The target is a bacterial acyl CoA binding protein.

Target sequence: MSDSIENNQMELGQIQQDFEQACAKARQLPDVDPSDLLDLYALYKQAVVGDASGPRPGILDLRKQAKFDAWAAIKGMPVTEAMQSYTRRINELIEELYE

Starting nanobody, numbered sequentially along its chain: QVQLQESGGGLVQAGGSLRLSCAASGRTFSLYAMGWFRQAPGKEREFVAAVNWKDGSTYYADSVKGRFTISRDNAKNTVFLQMNSLKPEDTAVYYCAGFVLETINLTLEVKTYWGKGTQVTVSS

This is the structural model for those sequences.
């Protein structure tokens, strides 16, 4: 059997590094649609914090309610998947700027 | 943008009922929520009721719970406020509000659109 533990550690390290680089790149983005911003927020929170928990914010905190709902919708997503999805989406958005 | 048109206001005796309507037009696909606020003379505009446009959940100010019911017709982009057991302190201009999410400087922000208002007067 190949040394899958060592390969997994290298892959996880690269995933983490790519995610951190994507977070830094995010500041270069133009304003994106609110749905894209909410998706990125949800993936970031899932990657950094994990599953959403606690009470749903009320309607008078519309911004907080929308952010919580987006995050709660991906409950159970593995941290590494959240990192990869976030990184992929940031890179796609940056590439659209360069055409 | 979003334009809002209220209707249904008027004069009613205490204990009576009125039904307000608010039709939204324009770029209504971006609405996150709609609701009602009211403003009596010399007072600040206060929250009355709202509905989340995506999941239909409803919210009420304590002063109107059990007396007012907000509902919606998504097909017509319209919200309604059924006001029962009206009291003189419910006298106010009632404003429809539409809430839209937008991005400003990579930050999620809320844009609020207001109707022109409709007068509700409850006589004792």
């Amino acid at each position: 059997m190949s040394d899958s533990i060592e390969n997994n550690q290298m892959e996880l390290g690269q995933i983490q590094q790519d995610f951190e680089q994507a977070c830094a790149k995010a500041r270069q983005l133009p304003d994106v649609d609110p749905s894209d911003l909410l998706d990125l927020y949800a993936l970031y929170k899932q990657a950094v914090v994990g599953d959403a928990s606690g009470p749903r914010p009320g309607i008078l905190d519309l911004r907080k309610q929308a952010k919580f709902d987006a995050w709660a919708a991906i409950k159970g997503m593995p941290v590494t998947e959240a990192m990869q999805s976030y990184t992929r989406r940031i890179n796609e958005l940056i590439e659209e700027l360069y055409e | 943008q979003v334009q809002l048109q209220e209707s249904g206001g008027g004069l009613v005796q205490a204990g009576g009922s009125l039904r307000l309507s608010c039709a939204a037009s324009g770029r209504t696909f971006s609405l996150y929520a709609m609701g009602w606020f009211r403003q009596a003379p010399g007072k600040e505009r206060e929250f009355v009721a709202a509905v989340n446009w995506k999941d239909g959940s409803t919210y009420y100010a304590d002063s109107v719970k059990g007396r007012f019911t907000i509902s919606r017709d998504n097909a017509k982009n319209t919200v309604f406020l059924q006001m029962n057991s009206l009291k003189p302190e419910d006298t106010a201009v009632y404003y429809c509000a539409g809430f839209v999410l937008e991005t400003i400087n990579l930050t999620l922000e809320v844009k609020t659109y207001w109707g022109k208002g409709t007068q509700v007067t409850v006589s004792s």

All structures and outcomes here are computed predictions, and none comes from an experiment.

## Round 1: L108W and V110P

Q: In the binder's CDR3 loop, Leu108 nestles among target Pro34, Leu37, Leu38, Arg63 and Lys67, while Val110 touches target Leu62. Do L108W and V110P bring stronger predicted binding than the starting design?

A: No, predicted binding weakens sharply, and the starting design remains the running best. The variant cannot be placed reliably on the target. Tryptophan may be too bulky, or proline may distort the loop.

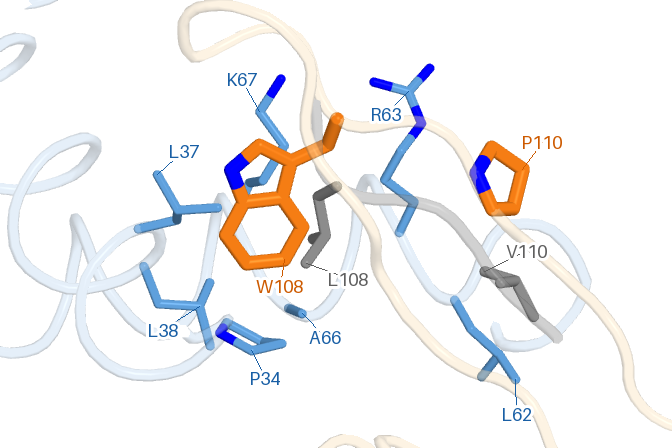
L108W and V110P near target Pro34, Leu37, Leu38, Leu62 and Arg63, with old side chains gray, new ones orange and target residues blue. Each close-up shows one of several predicted models, with close polar atoms joined by dashes; the text counts only contacts that most of the models share.

## Round 2: Y32I and D55G

Q: Binder Tyr32, in CDR1, touches target Ile59, Leu62 and Ala66 and hydrogen-bonds to Gln65. Binder Asp55, in CDR2, forms a salt bridge with target Arg56. Are Y32I and D55G expected to enhance or reduce affinity?

A: They are expected to reduce it greatly. Ile32 reaches only target Leu62, Gly55 has no lasting partner, and other contacts with target Ile59 and Asp31 disappear. Losing either the ring or the charge could be responsible.

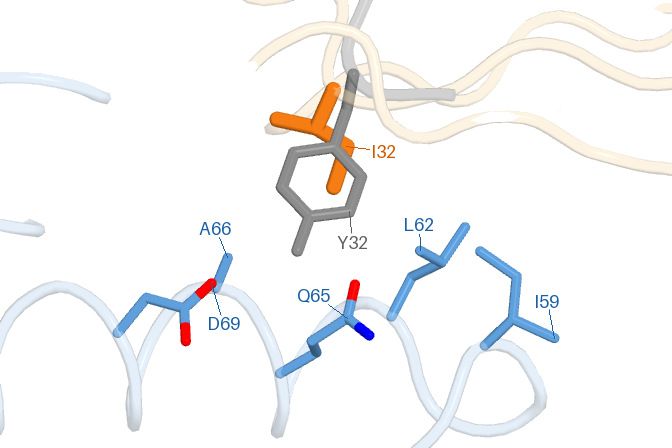
Y32I beside target Ile59, Leu62, Gln65 and Ala66.

## Round 3: L106I

Q: Consider L106I in CDR3, where leucine rests against target Arg27 and Leu29 and its backbone hydrogen-bonds to Asp31. Does the mutation raise, lower or preserve predicted binding?

A: It lowers it. Ile106 keeps the backbone bond but loses both packing contacts, and binder Tyr32 leaves target Ile59. Isoleucine branches closer to the backbone, a shape that probably fits less well here.

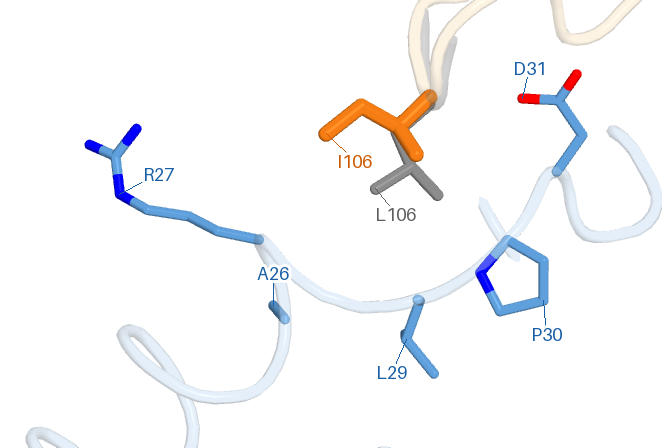
L106I beside target Arg27, Leu29 and Asp31.

## Round 4: T103R

Q: Binder Thr103, in CDR3, sits against target Asp31 and Leu37 and hydrogen-bonds to the backbone of Val32. Is the T103R variant predicted to bind less well than the running best?

A: Yes, far less well. No trustworthy arrangement of the complex emerges. A long, charged arginine plausibly cannot fit where threonine tucks against the target's backbone.

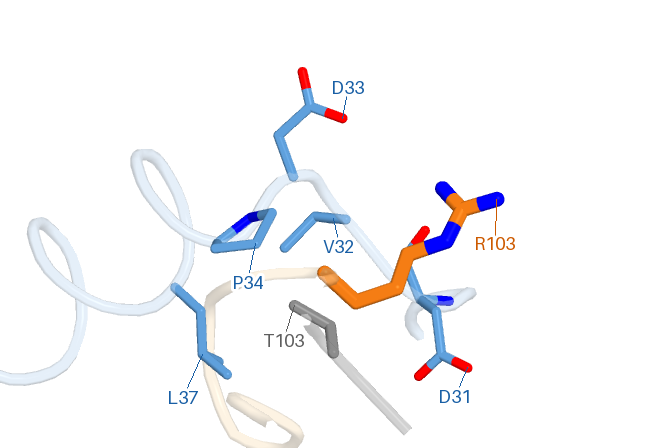
T103R, overlaid on the earlier design's pose, near target Asp31, Val32 and Leu37.

## Round 5: F99V

Q: Binder Phe99, in CDR3, leans on target Leu62. Is predicted binding preserved in the F99V variant?

A: No, it is much reduced. Val99 still touches target Leu62, but contacts shift elsewhere: binder Tyr32 trades packing on target Ile59 for Gln65, and binder Leu108 loses target Lys67. The local contact does not explain so large a drop.

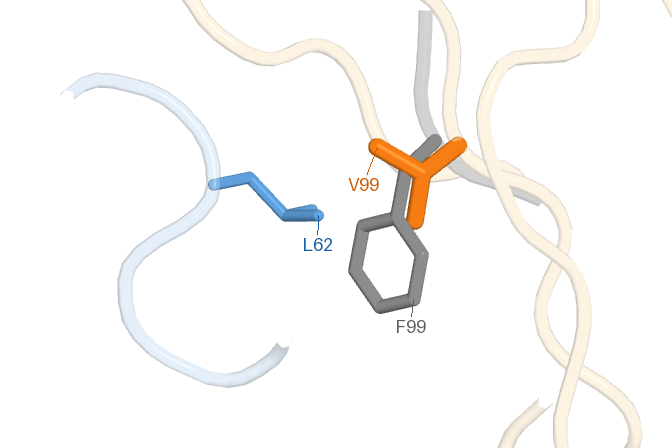
F99V beside target Leu62.

## Round 6: F99S

Q: F99S replaces the same ring next to target Leu62 with a small polar group. Does it bring stronger predicted binding than the running best?

A: Yes, stronger binding is predicted, and F99S is carried forward. Ser99 only grazes target Leu62, which binder Ala33 now contacts. Binder Tyr32 loses target Ile59 and its hydrogen bond to Gln65. Serine may let the loops settle in a way that branched valine cannot, though the contacts leave this uncertain.

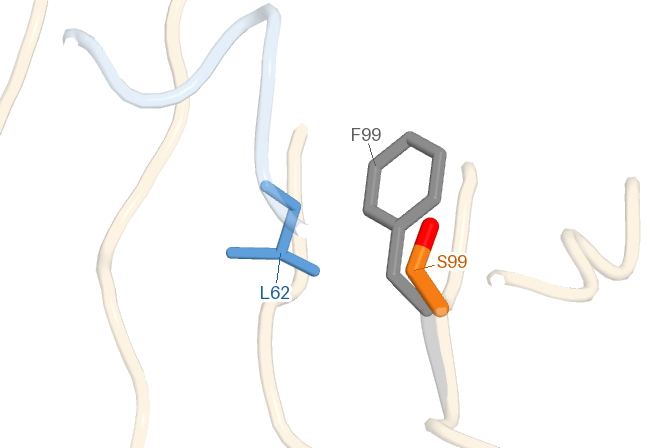
F99S beside target Leu62.

## Round 7: Y59R and N105M

Q: Binder Tyr59, in CDR2, lies against target Ile59 and hydrogen-bonds to Gln65. In CDR3, the backbone of Asn105 bonds to target Asp31. Are Y59R and N105M expected to enhance or reduce affinity?

A: They are expected to reduce it. Arg59 touches target Ile59 and Leu60 but makes no bond to Gln65, while Met105 keeps its backbone bond. The missing tyrosine bond is a plausible cause, though methionine may contribute.

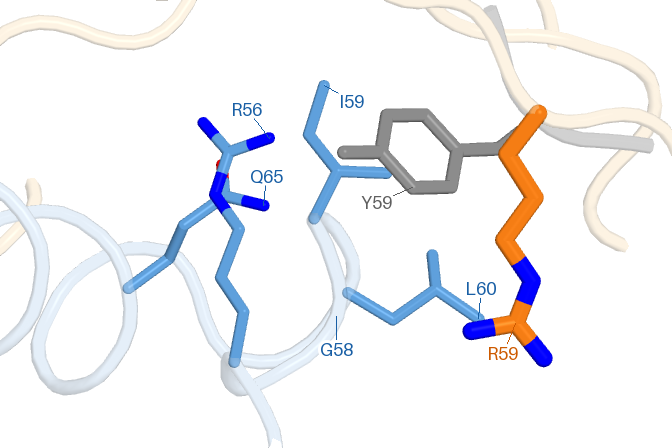
Y59R among target Arg56, Ile59, Leu60 and Gln65.

## Round 8: Y59E and T103H

Q: Consider Y59E with T103H. The tyrosine contacts target Ile59 and Gln65, and the threonine meets target Asp31, Val32 and Leu37. Does the pair raise, lower or preserve predicted binding?

A: It lowers it steeply. Glu59 gives up target Gln65, touching Gly58 and bonding to the backbone of Ile59. His103 retains threonine's contacts, but binder Leu101, Asn105 and Leu106 lose their respective links to target Pro34, Asp31 and Leu29. The ring may push CDR3 out of place, although Y59E could also matter.

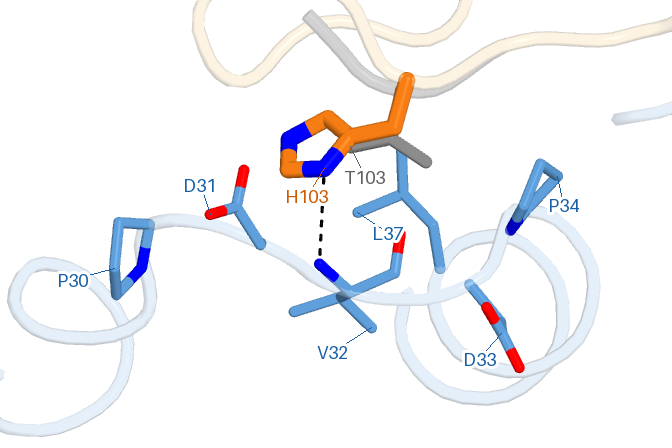
T103H near target Asp31, Val32, Pro34 and Leu37.

## Round 9: T103L

Q: T103L removes the binder's hydroxyl group beside the backbone of target Val32. Is this variant predicted to bind less well than the running best?

A: Yes, much less well. Leu103 touches target Asp31 and Val32 but loses Leu37 and the hydrogen bond. The same neighboring CDR3 contacts vanish as in round 8, suggesting that a poor fit here disturbs the surrounding loop.

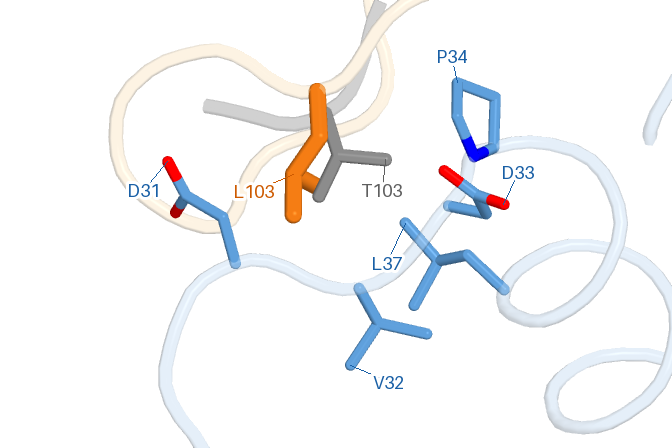
T103L near target Asp31, Val32 and Leu37.

## Round 10: D55G

Q: Binder Asp55 pairs with positively charged target Arg56, but also lies near negatively charged target Asp69. Is predicted binding preserved with D55G alone?

A: No, it is greatly reduced. Gly55 makes no stable contact, and a new backbone bond from binder Leu108 to target Arg63 does not compensate. The salt bridge seems to outweigh any repulsion, and glycine may also loosen CDR2.

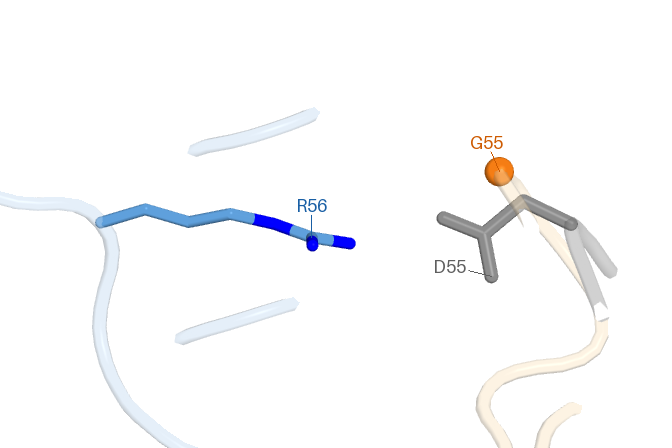
D55G beside target Arg56.

## Round 11: T103F

Q: T103F puts an aromatic ring where threonine meets target Asp31, Val32 and Leu37. Does it bring stronger predicted binding than the running best?

A: No, predicted binding weakens severely. Phe103 touches those residues and target Pro34, but lacks the hydrogen bond. Binder Leu101, Asn105 and Leu106 again lose contacts, so the extra packing apparently comes at its neighbors' expense.

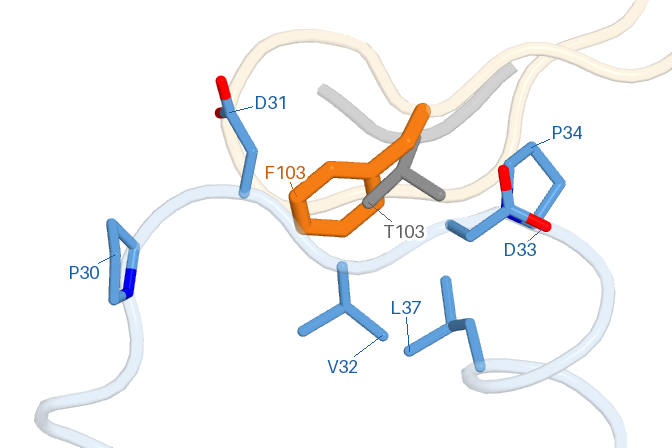
T103F against target Asp31, Val32, Pro34 and Leu37.

## Round 12: T103I and I104Y

Q: Binder Thr103 bonds to target Val32, and its neighbor Ile104 just brushes target Asp31. Are T103I and I104Y expected to enhance or reduce affinity?

A: A large reduction is expected. Ile103 meets target Asp31, Pro34 and Leu37 without a hydrogen bond, and Tyr104 finds no steady partner. Other CDR3 links to target Asp31, Leu29 and Arg63 drop away. Isoleucine branches like threonine, hinting that branching alone is insufficient, though I104Y clouds the comparison.

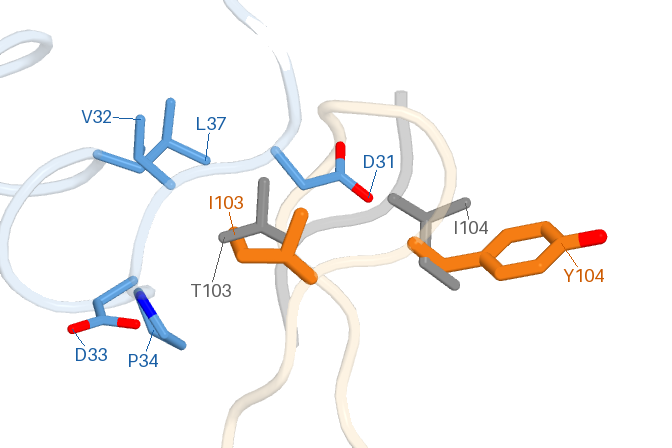
T103I and I104Y near target Asp31, Val32, Pro34 and Leu37.

## Round 13: D55N and T103L

Q: Consider D55N with T103L, which change the binder's partners for target Arg56 and Val32. Does the pair raise, lower or preserve predicted binding?

A: It lowers it drastically, leaving the complex too uncertain to read contacts from. T103L was already costly alone, so the effect of asparagine is unclear, although a neutral amide cannot form the salt bridge.

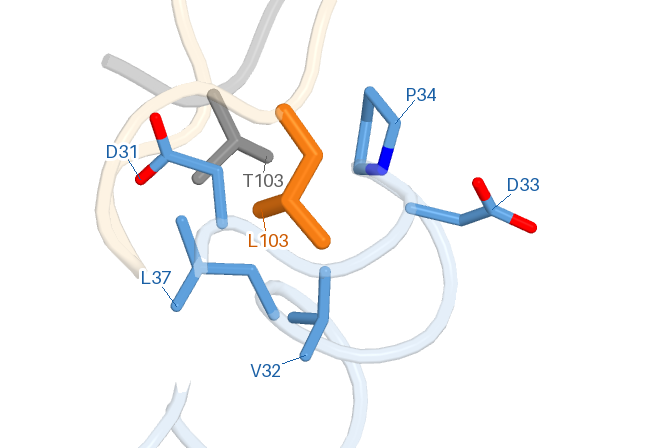
T103L, overlaid on the earlier design's pose, near target Asp31, Val32 and Leu37.

## Round 14: N105Y and V110I

Q: Binder Asn105 bonds through its backbone to target Asp31, and Val110 now rests on target Leu62 and Arg63. Is the variant with N105Y and V110I predicted to bind less well than the running best?

A: Yes, less well. Ile110 keeps valine's partners, but Tyr105 scarcely reaches target Asp31, which also loses its packing with binder Thr103 and its bond to binder Leu106. A looser hold on that aspartate is the likely cost.

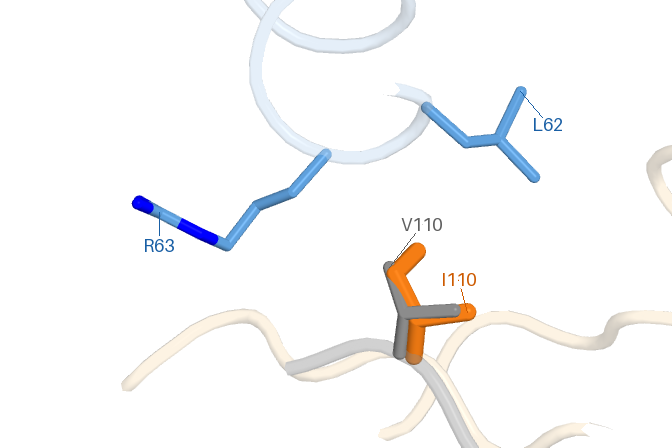
V110I beside target Leu62 and Arg63.

## Round 15: S57G and L101E

Q: Binder Ser57, in CDR2, skims target Arg56, while Leu101, in CDR3, presses on target Pro34. Is predicted binding preserved with S57G and L101E?

A: No, it falls a long way, and the binder has no dependable placement. Glutamate may be poorly tolerated on a hydrophobic patch, since burying a charge is costly, but glycine's share is unknown.

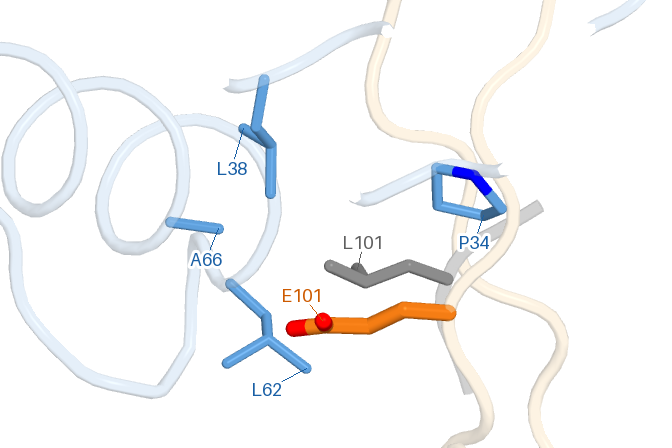
L101E, overlaid on the earlier design's pose, near target Pro34, Leu38, Leu62 and Ala66.

## Round 16: I104H and E109G

Q: In CDR3, Ile104 only brushes target Asp31, and Glu109 has no lasting contact with the target. Do I104H and E109G bring stronger predicted binding than the running best?

A: Yes, predicted binding strengthens, and both join F99S in the running best. His104 and Gly109 merely graze target Asp31 and Arg63, respectively. However, binder Leu101 gains target Ala66, and binder Thr103 gains target Pro34. The benefit may come indirectly from a better-seated loop, and neither mutation can be credited alone.

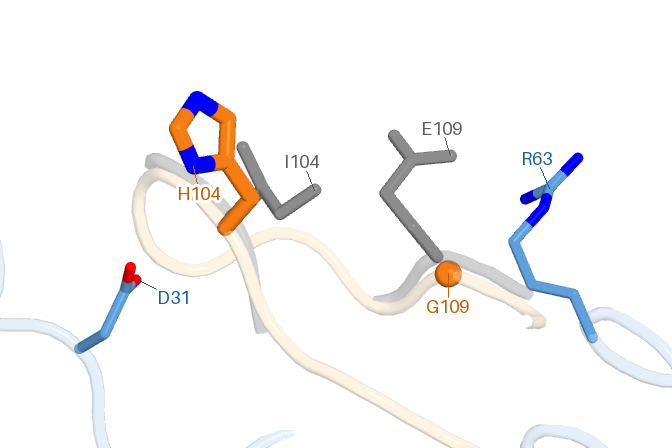
I104H and E109G with target Asp31 and Arg63.

## Round 17: L101F and V110F

Q: Binder Leu101 now contacts target Pro34 and Ala66, and Val110 contacts target Leu62 and Arg63. Are L101F and V110F expected to enhance or reduce affinity?

A: They are expected to reduce it sharply. Phe101 adds target Leu38 and Phe110 adds target Ala66, but binder Leu108 loses target Leu37 and Arg63, and binder Ala33 loses target Leu62. The rings probably crowd an already well-filled surface.

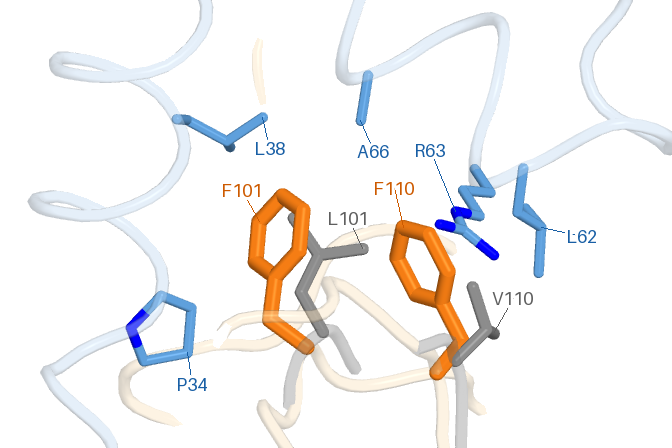
L101F and V110F among target Pro34, Leu38, Leu62, Arg63 and Ala66.

## Round 18: T103L and L106R

Q: Consider T103L with L106R. Binder Thr103 touches target Asp31, Pro34 and Leu37 and bonds to Val32, while binder Leu106 touches target Leu29 and bonds to Asp31. Does the pair raise, lower or preserve predicted binding?

A: It lowers it. Arg106 bonds to the backbone of target Leu29 and lies against Pro30, while Leu103 keeps only target Asp31 and Leu37. The new contacts apparently cannot repay the loop's lost hydrogen bonds to target Asp31 and Val32.

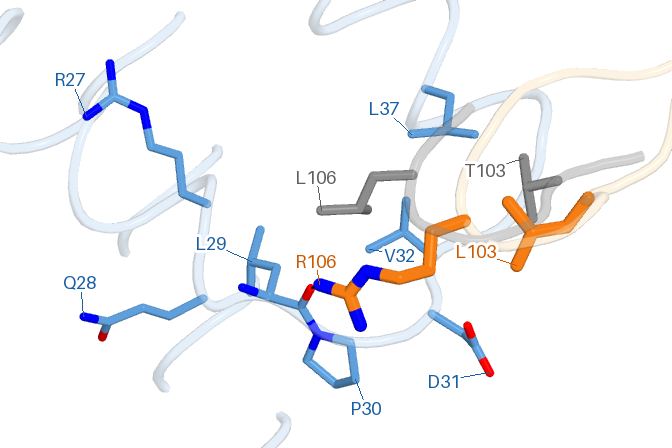
T103L and L106R near target Leu29, Pro30, Asp31, Val32 and Leu37.

## Round 19: N105V

Q: Binder Asn105 holds target Asp31 through a backbone hydrogen bond. Is the N105V variant predicted to bind less well than the running best?

A: Yes, less well. Val105 keeps that bond, but binder Leu106 loses both target Leu29 and its own bond to Asp31. Asparagine may support a loop shape that positions its neighbor.

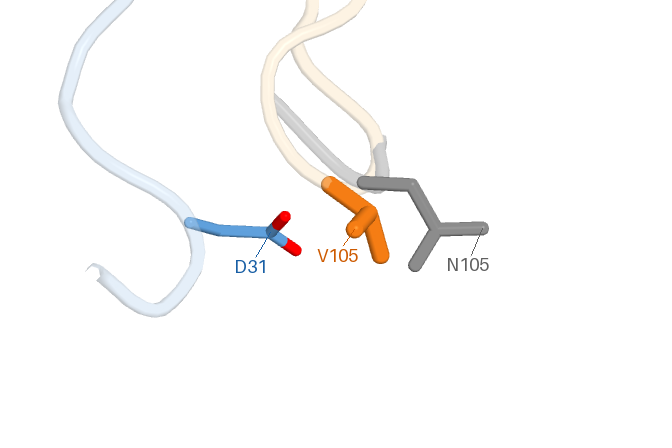
N105V beside target Asp31.

## What this target wants

The best design overall carries F99S, I104H and E109G. It is predicted to bind better than the starting nanobody, with a confidently modelled interface.

Final sequence: QVQLQESGGGLVQAGGSLRLSCAASGRTFSLYAMGWFRQAPGKEREFVAAVNWKDGSTYYADSVKGRFTISRDNAKNTVFLQMNSLKPEDTAVYYCAGSVLETHNLTLGVKTYWGKGTQVTVSS

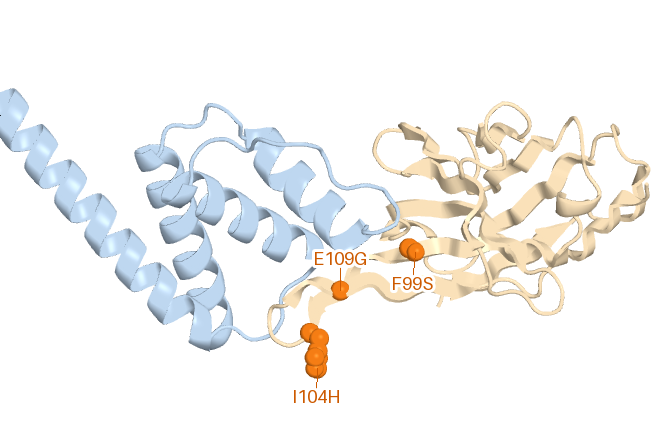
The final complex, with the target pale blue, the binder pale orange and the side chains changed by F99S, I104H and E109G as orange spheres.

The predictions favor a CDR3 that fits closely along the target loop around Asp31. Binder position 103 appears to need a small hydrogen-bonding side chain, since every variant with something larger than threonine fares worse. Binder Asn105 and Leu106 supply backbone bonds to target Asp31, and their side chains seem to matter too.

On the target's helices, the predictions favor moderately sized aliphatic residues. Binder Leu101, Leu108 and Val110 together cover target Pro34, Leu37, Leu38, Leu62 and Ala66. Binder Tyr32 and Ala33 add packing at target Leu62, while the untested Phe47 and Ala50 meet target Ile59.

In CDR2, they favor a negative charge at binder position 55, facing target Arg56. Binder Tyr59 hydrogen-bonds to target Arg56 and Gln65 in the final model, and binder Asn52 also bonds to that glutamine.

The modelled results argue against enlarging Thr103, removing the salt bridge, or putting rings or charge into the binder's aliphatic cluster. The predicted gains come from serine at 99 and from histidine at 104 together with glycine at 109, residues that hardly touch the target and may help their neighbors fit.